# Reshaping an antibody interface with CyaY

The target is the iron-sulfur cluster assembly protein CyaY: MNDSQYHQLIDDLLINLEEMLDDVEADIDYESASSILTLIFVNGSKIIINKQPPLHQLWVATKFNGHHFNYQDGLWIDERTGVEFWQFMNDAASKQAEVPVSFPRPTE

The starting antibody Fv, numbered sequentially along each chain, is: VH: QVQLQESGPGLVKPSQTLSLTCSFSGFSVSNIFLIIGWIRQPSGKGLEWLAHIFILFDEHYNPSLKSRLTISKDTSKNQVSLKITSVTAADTAVYFCARFDFYYDNIDSWGQGTLVTVSS VL: DIQMTQSTSSLSASVGDRVTITCRASQSIIGILNWYQQKPGKAVKLLIYWADSLQSGVPSRFSGSGSGTDYTLTISSLQQEDFATYFCQQGYEWVTTFGQGTKLEIK

Predicted starting complex, target first:
């Protein structure tokens, strides 16, 4: 994967996530600045999502832990746990929203 | 070169507020995941994490001490500060400033430490 | 909080000995376990991260192993400069915790 492909993949992922956040029933605010997307939950907790271009990674900090995703065969996979990004986000967002949250997997 | 230097009062009386400052250099402050924090060690005892702060995000505290701790940042001076209120003799320790590595989940750079004694 | 336990507080050994220090977590930390060396008057030094990865500049006689809740630090042939206190620490959660430390002394 070259740098241009990397940036396009992350930019598309962040756009998709922002669109899903507008449609979810849970009350989740978000802020976007440069390459950083911050989710803000009713209880005041946050999730921050950022590019890591030198490593071609997607980095996520939650209330509980940090996570580093690699792109593998069309999926973003947590390099330590093997969990897929959208599955991870469903779990992390549900914990911090304190209600069930489900992001529909993008179909393109 | 990563460098961390603690500055503190040396001696504090019981019930007062202990204030510590960490000056840091040798790494990019534009790193969104730059983390600076504090660990203490009473004489002859183990290490106790107190707090850390992301320069561009939030802070976290040791839950057992959270009501007495405040960590803050001044990015224009490359400084992180810690305050501990209502100190007792149990707060006598060497206080370390340290860099927490977001990617490797470790504490990869430690200051030399500064001794703070709480005594009448 | 995840509690970290080093059941041995002090250990005596001779130069050339193989030394093993153990650390147990109160729940699985999936290998996100670090080892530190502390000598009097010196800055604390990271030795091992992610249970078994050797930090740059650390001698190869140091090694780490373990998974889940049980972890070990091994020094394959103890040198004079290895007499120190060793701490484990979990980096799995933001609320990070240390073991109590194991002091390695000259026999």
């Amino acid at each position: 994967m070259n740098d241009s492909q990397y940036h396009q993949l992350i930019d598309d992922l962040l756009i998709n996530l922002e669109e899903m956040l507008d449609d979810v029933e849970a009350d989740i605010d978000y802020e976007s600045a440069s390459s950083i997307l911050t989710l803000i939950f009713v209880n005041g907790s946050k999730i921050i999502i950022n590019k890591q271009p030198p490593l071609h990674q997607l980095w996520v900090a939650t209330k509980f832990n940090g996570h580093h995703f690699n792109y593998q065969d069309g999926l973003w996979i947590d390099e330590r746990t093997g969990v897929e990004f959208w599955q991870f986000m469903n779990d992390a967002a549900s914990k911090q929203a304190e209600v069930p949250v489900s992001f529909p997997r993008p179909t393109e | 070169q990563v460098q961390l230097q603690e500055s503190g009062p040396g001696l504090v009386k019981p019930s007062q507020t202990l204030s510590l400052t960490c000056s840091f250099s040798g790494f990019s402050v534009s790193n969104i995941f730059l983390i600076i924090g504090w660990i203490r060690q009473p004489s002859g005892k183990g290490l106790e994490w107190l707090a850390h702060i992301f320069i561009l995000f939030d802070e976290h505290y040791n839950p057992s001490l959270k009501s007495r701790l405040t960590i803050s940042k001044d990015t224009s001076k490359n400084q992180v500060s810690l305050k501990i209120t209502s100190v007792t003799a149990a707060d006598t320790a060497v206080y370390f400033c340290a860099r927490f590595d977001f990617y490797y989940d470790n504490i990869d750079s430690w200051g030399q430490g500064t001794l703070v004694t709480v005594s009448s | 909080d995840i509690q970290m336990t080093q059941s041995t507080s002090s250990l005596s050994a001779s130069v050339g000995d193989r030394v093993t220090i153990t650390c147990r977590a109160s729940q699985s930390i999936i290998g996100i376990l670090n080892w530190y060396q502390q000598k009097p008057g010196k800055a604390v030094k990271l030795l091992i991260y992610w249970a078994d990865s050797l930090q740059s500049g650390v001698p190869s006689r140091f090694s780490g192993s373990g998974s889940g809740t049980d972890y070990t630090l091994t020094i394959s042939s103890l040198q004079q400069e290895d007499f120190a206190t060793y701490f484990c620490q979990q980096g799995y959660e933001w609320v990070t915790t240390f073991g109590q430390g194991t002091k390695l002394e000259i026999k």

Every structure and outcome described here comes from computation, and none has been measured.

## CDR-H1 and the target's strands

The first variant carries H:I32V (H: and L: mark the antibody's heavy and light chains, and unprefixed residues are the target's). It is predicted to match its parent, the best design so far, in binding CyaY. The isoleucine rests against the strand residues I36 and N50. Valine, one carbon shorter but still branched and hydrophobic, keeps I36 and trades N50 for I48, while H:F57 and L:W94 both reach A61. This surface seems to accept either side chain, and the starting design remains the parent.

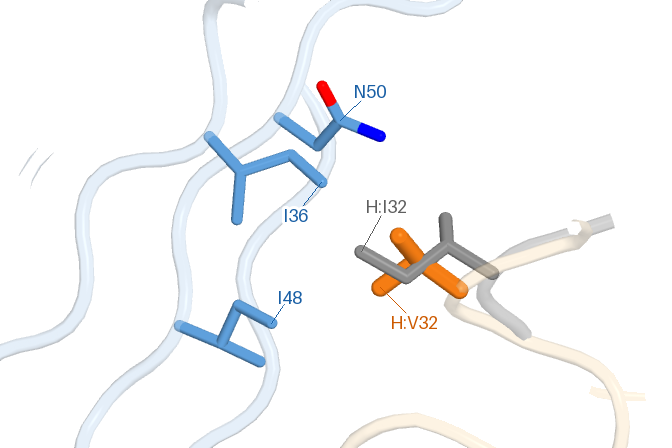
H:I32V is shown with I36, I48 and N50, with the old side chain in gray, the new one in orange and target residues in blue. In every panel, a dashed line is a polar contact in that particular model; the text follows the consensus of the predictions, so the two can differ.

## CDR-L3 and CDR-H3

The L:Y92L variant's affinity is estimated to be lower than the parent's. The tyrosine, in CDR-L3, only grazes F64 and N65, whereas the leucine lies against R80 and the antibody shifts on the target. In the new pose H:F33 gains I36 and I48, but both it and H:F102 come away from W59, and H:I32 leaves N50. Losing aromatic packing around W59 probably costs more than the new contacts return, and the substitution is dropped.

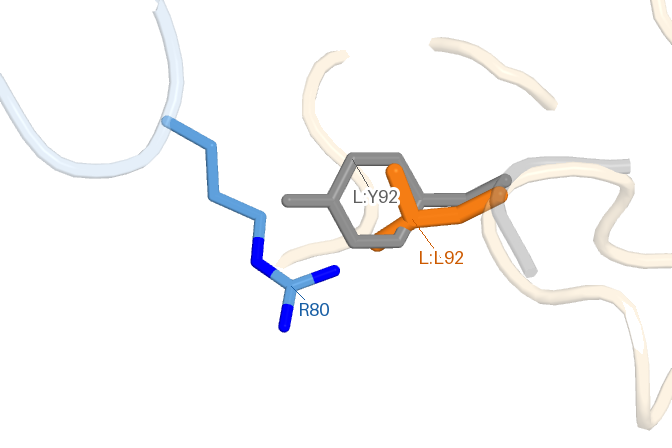
L:Y92L is shown beside R80, with the old binder laid onto the new pose.

In this model, H:Y103K together with L:Y92I appears to leave the antibody better at binding. In CDR-H3, H:Y103 contacts L55, W59, H68 and E79 and hydrogen-bonds to E79. The lysine's long aliphatic stem keeps L55 and W59, while its charge allows a salt bridge with E79. It also makes a hydrogen bond to Q57 and a backbone hydrogen bond with H68. L:I92 merely brushes N65, and L:W94 loses contact with K63. The contacts point toward the lysine, though this variant alone cannot separate the two substitutions. Both go into the new parent.

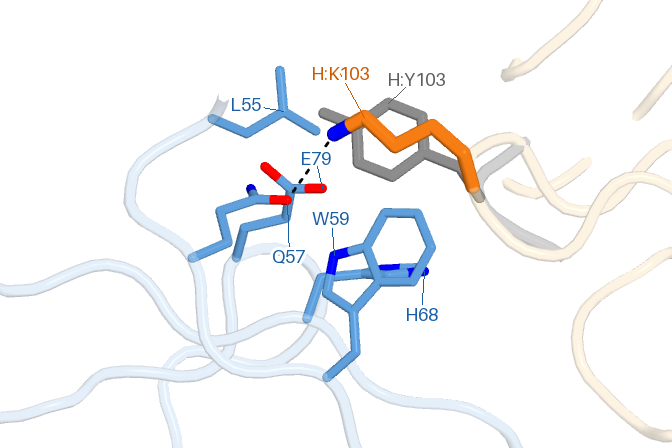
H:Y103K is shown among L55, Q57, W59, H68 and E79.

Pairing H:D105E in CDR-H3 with L:E93F in CDR-L3 is computed to be very harmful to binding. In the parent, H:D105 forms a salt bridge with R80, and L:E93 lies at the fringe of F64 and N65. The variant cannot be placed reliably on the target, so there are no new contacts to interpret. The longer acid, the exchange of a charge for a bulky ring, or both could be responsible. Neither is kept.

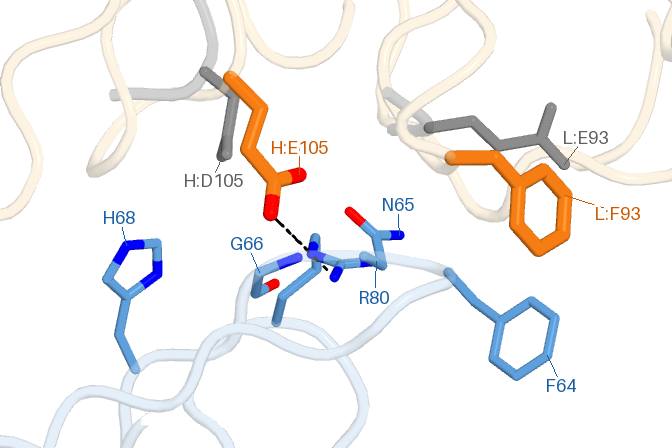
H:D105E and L:E93F are shown with F64, N65, G66, H68 and R80.

On this prediction, the reversion H:K103Y would make binding much weaker. The tyrosine recovers its earlier packing and its hydrogen bond to E79, and adds a backbone hydrogen bond with R80. It gives up the salt bridge, however, along with the hydrogen bonds to Q57 and H68. Because L:I92 stays in place, this variant isolates the lysine's contribution. A flexible, positive side chain seems to suit the neighborhood of the acidic E79 better than a neutral ring, and the parent retains H:K103.

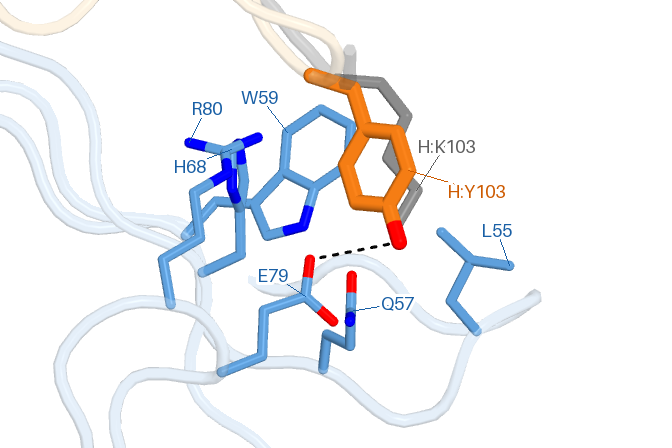
H:K103Y is shown among L55, Q57, W59, H68, E79 and R80.

## CDR-H1 and CDR-H2 around I48

The H:F33V variant loses a great deal of predicted affinity. The CDR-H1 phenylalanine spans N50 and W59, whereas valine makes only glancing contact with I48 and N50. Its neighbors rearrange as well: H:I32 leaves I36 and N50 for Q52, and H:F102 loses its packing against H68. New hydrogen bonds from H:N31 to S35 and N50 do not make up the difference. The ring's reach is probably needed to seat this loop on the strands, so H:F33 stays.

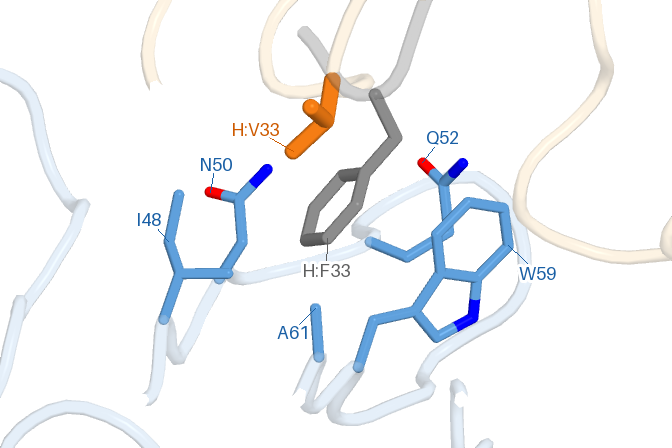
H:F33V is shown with I48, N50, Q52, W59 and A61.

The antibody carrying H:L56R is expected to bind about as well as the parent. This CDR-H2 leucine only skims I48, and the arginine is similarly peripheral to I36 and I48. Some packing appears elsewhere, including H:F54 against A61, without evident benefit. A position this lightly engaged can presumably leave a charge out in solvent. The parent is unchanged.

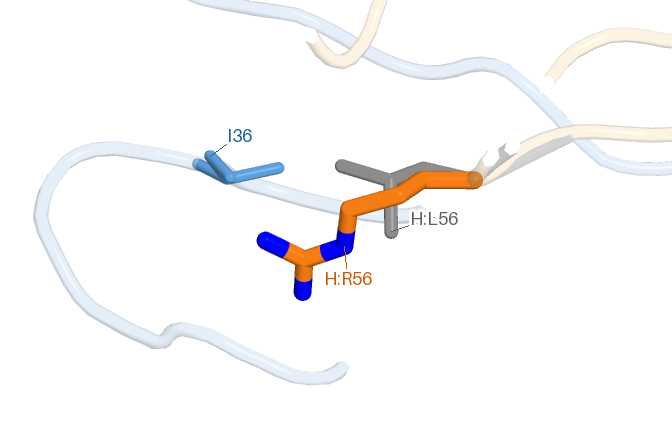
H:L56R is shown near I36.

## The light chain and the loop from E79 to T81

The L:I30D variant's estimated affinity is close to the parent's. The CDR-L1 isoleucine lightly brushes R80 and T81, and the aspartate finds no lasting partner, despite the nearby arginine. Among several shifts elsewhere, the salt bridge between H:D105 and R80 disappears, which suggests that binding does not depend heavily on it. The substitution is not carried forward.

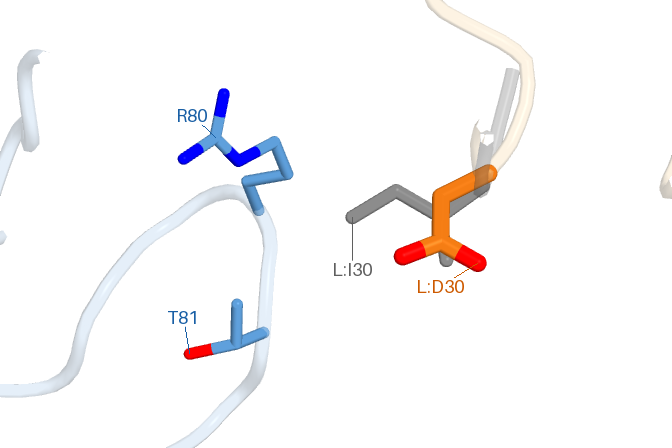
L:I30D is shown with R80 and T81.

In the model, L:I32M appears to leave binding neither better nor worse. Both side chains lie against R80 from CDR-L1, so either seems to offer enough hydrophobic surface to the arginine. H:K103 loses its hydrogen bond to Q57, while a little packing is gained at K46, A61 and T81. The parent keeps its isoleucine.

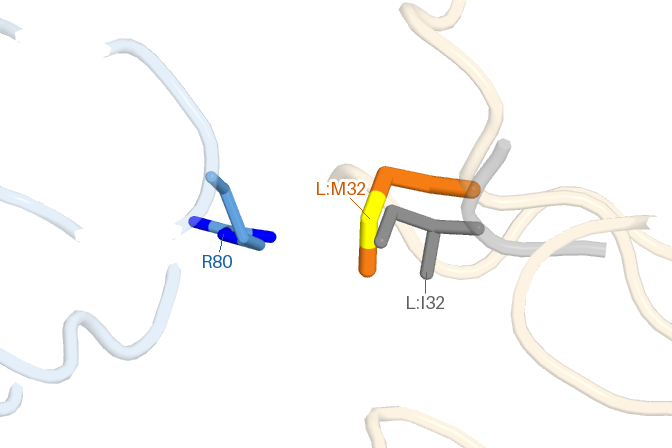
L:I32M is shown beside R80.

L:W50K, in CDR-L2, is predicted to be beneficial for binding. Tryptophan and lysine both sit just at the edge of E79, so direct contacts do little to explain the gain. A positive charge near that carboxylate may help at a distance. Elsewhere, L:I92 gains a backbone hydrogen bond with R80, and H:K103 loses its bond to Q57. This variant becomes the parent.

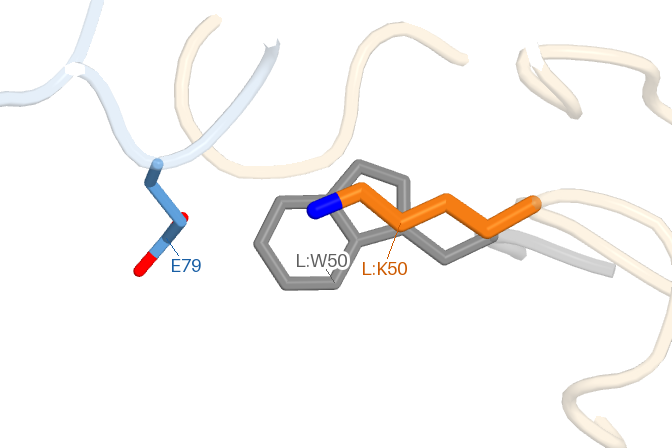
L:W50K is shown near E79.

## CDR-H2 at K63

By the calculation, H:H60F would make binding stronger. The histidine hardly reaches K63, in a target loop, while the phenylalanine settles against it with no other change in contacts. A lysine offers a considerable stretch of hydrocarbon below its amine, and the larger, less polar ring probably makes better use of it. H:F60 joins the parent.

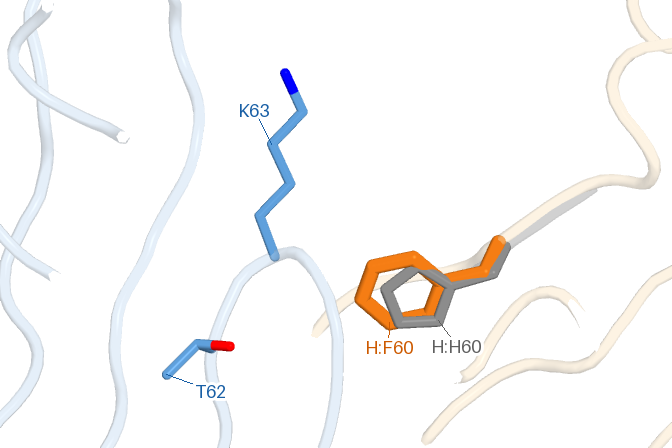
H:H60F is shown with T62 and K63.

## The surface from W59 to R80

The H:D105T variant gains predicted affinity. The aspartate's salt bridge with R80 goes, and the threonine scarcely meets that residue. The rest of CDR-H3 resettles: H:F102 gains V60 and releases H68, while H:K103 leaves L55, lies against H68 and regains its hydrogen bond to Q57. The benefit may come from this seating, or from removing a negative charge from the vicinity of E79. Either way, a salt bridge need not be a position's best option, since charged groups pay to shed their water. The threonine is carried forward.

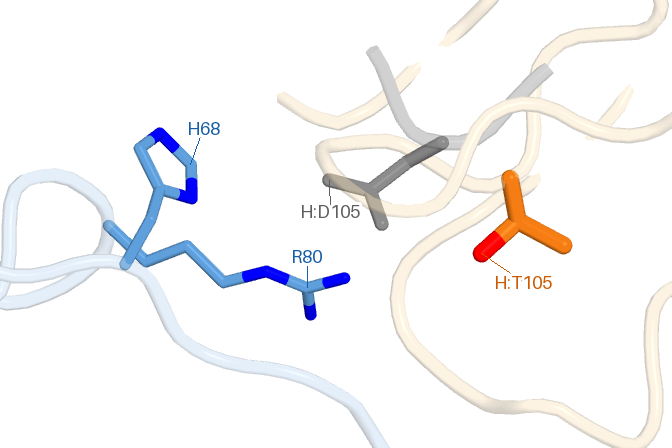
H:D105T is shown with H68 and R80.

With H:F102M, the antibody falls far short of the parent in modelled binding. The CDR-H3 phenylalanine covers W59, V60, A61 and G66, and methionine holds only W59 and A61. CDR-H1 is disturbed too, with H:I32 moving from I36 and N50 to W59, and H:F33 trading N50 for A61. A broad, rigid ring seems to fit this patch in a way that a flexible hydrophobic chain cannot. H:F102 is retained.

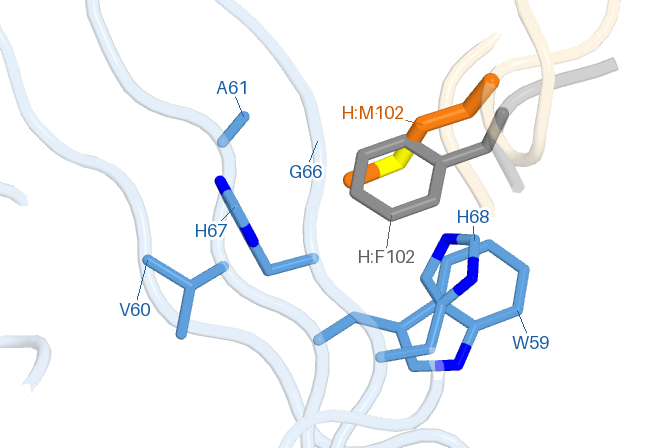
H:F102M is shown among W59, V60, A61, G66, H67 and H68.

For the variant combining L:I32S and L:I92V, affinity is estimated to be lower than the parent's. In CDR-L1, serine replaces the packing against R80 with a hydrogen bond, while in CDR-L3 valine preserves the backbone hydrogen bond to the same residue. H:Y104 now leans on R80 and loses its hydrogen bonds to H68 and E79. Trimming both side chains may open room that draws this tyrosine from its partners, but neither substitution can be blamed alone. Both are discarded.

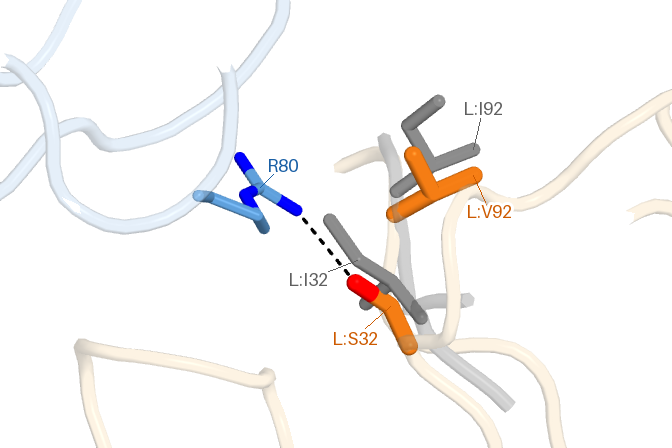
L:I32S and L:I92V are shown around R80.

## The whole interface

The best design carries H:H60F, H:Y103K, H:D105T, L:W50K and L:Y92I. It is predicted to bind far better than the starting antibody, with a confidently modelled interface.

Its sequence is: VH: QVQLQESGPGLVKPSQTLSLTCSFSGFSVSNIFLIIGWIRQPSGKGLEWLAHIFILFDEFYNPSLKSRLTISKDTSKNQVSLKITSVTAADTAVYFCARFDFKYTNIDSWGQGTLVTVSS VL: DIQMTQSTSSLSASVGDRVTITCRASQSIIGILNWYQQKPGKAVKLLIYKADSLQSGVPSRFSGSGSGTDYTLTISSLQQEDFATYFCQQGIEWVTTFGQGTKLEIK

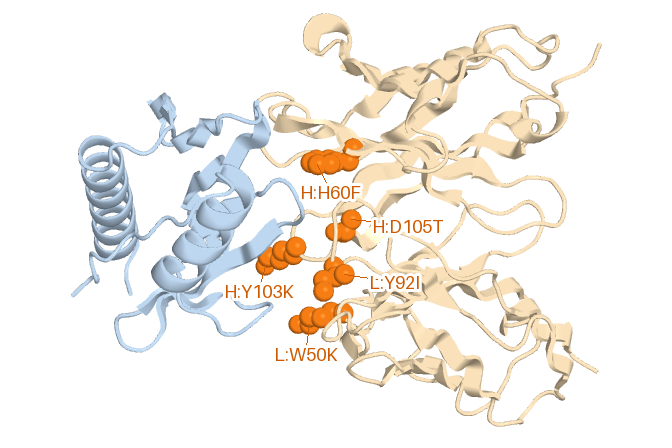
The whole final complex is shown with CyaY in pale blue, the antibody in pale orange and the side chains that differ from the start as orange spheres.

On the strands of CyaY, the predictions favor aromatic rings at H:F33 and H:F102, both against W59, with a branched hydrophobic residue at H:32. H:F57 covers K46, I48 and A61, and L:W94 holds the stretch from A61 to G66 through packing and hydrogen bonds to the backbone, though neither is varied here. Beside K63, phenylalanine is preferred to histidine at H:60, although that contact is not prominent in the final model.

Around E79, the predictions favor positive charge and hydrogen-bond donors. In the final model it is L:K50 that forms the salt bridge with E79, while H:K103 bonds to Q57 and lies against W59 and H68, and H:Y104 hydrogen-bonds to H68 and E79. R80 appears well served by a hydrophobic side chain at L:32 and a backbone hydrogen bond from L:I92, with neutral threonine preferred to aspartate at H:105. The peripheral positions H:56 and L:30 each tolerate the charged residue tried.

On these predictions, the substitutions most worth avoiding are those that remove the ring at H:33 or H:102 or return H:103 to tyrosine, along with the pairing of H:D105E and L:E93F. Leucine at L:92 is also disfavored, as is shrinking L:I32 and L:I92 together.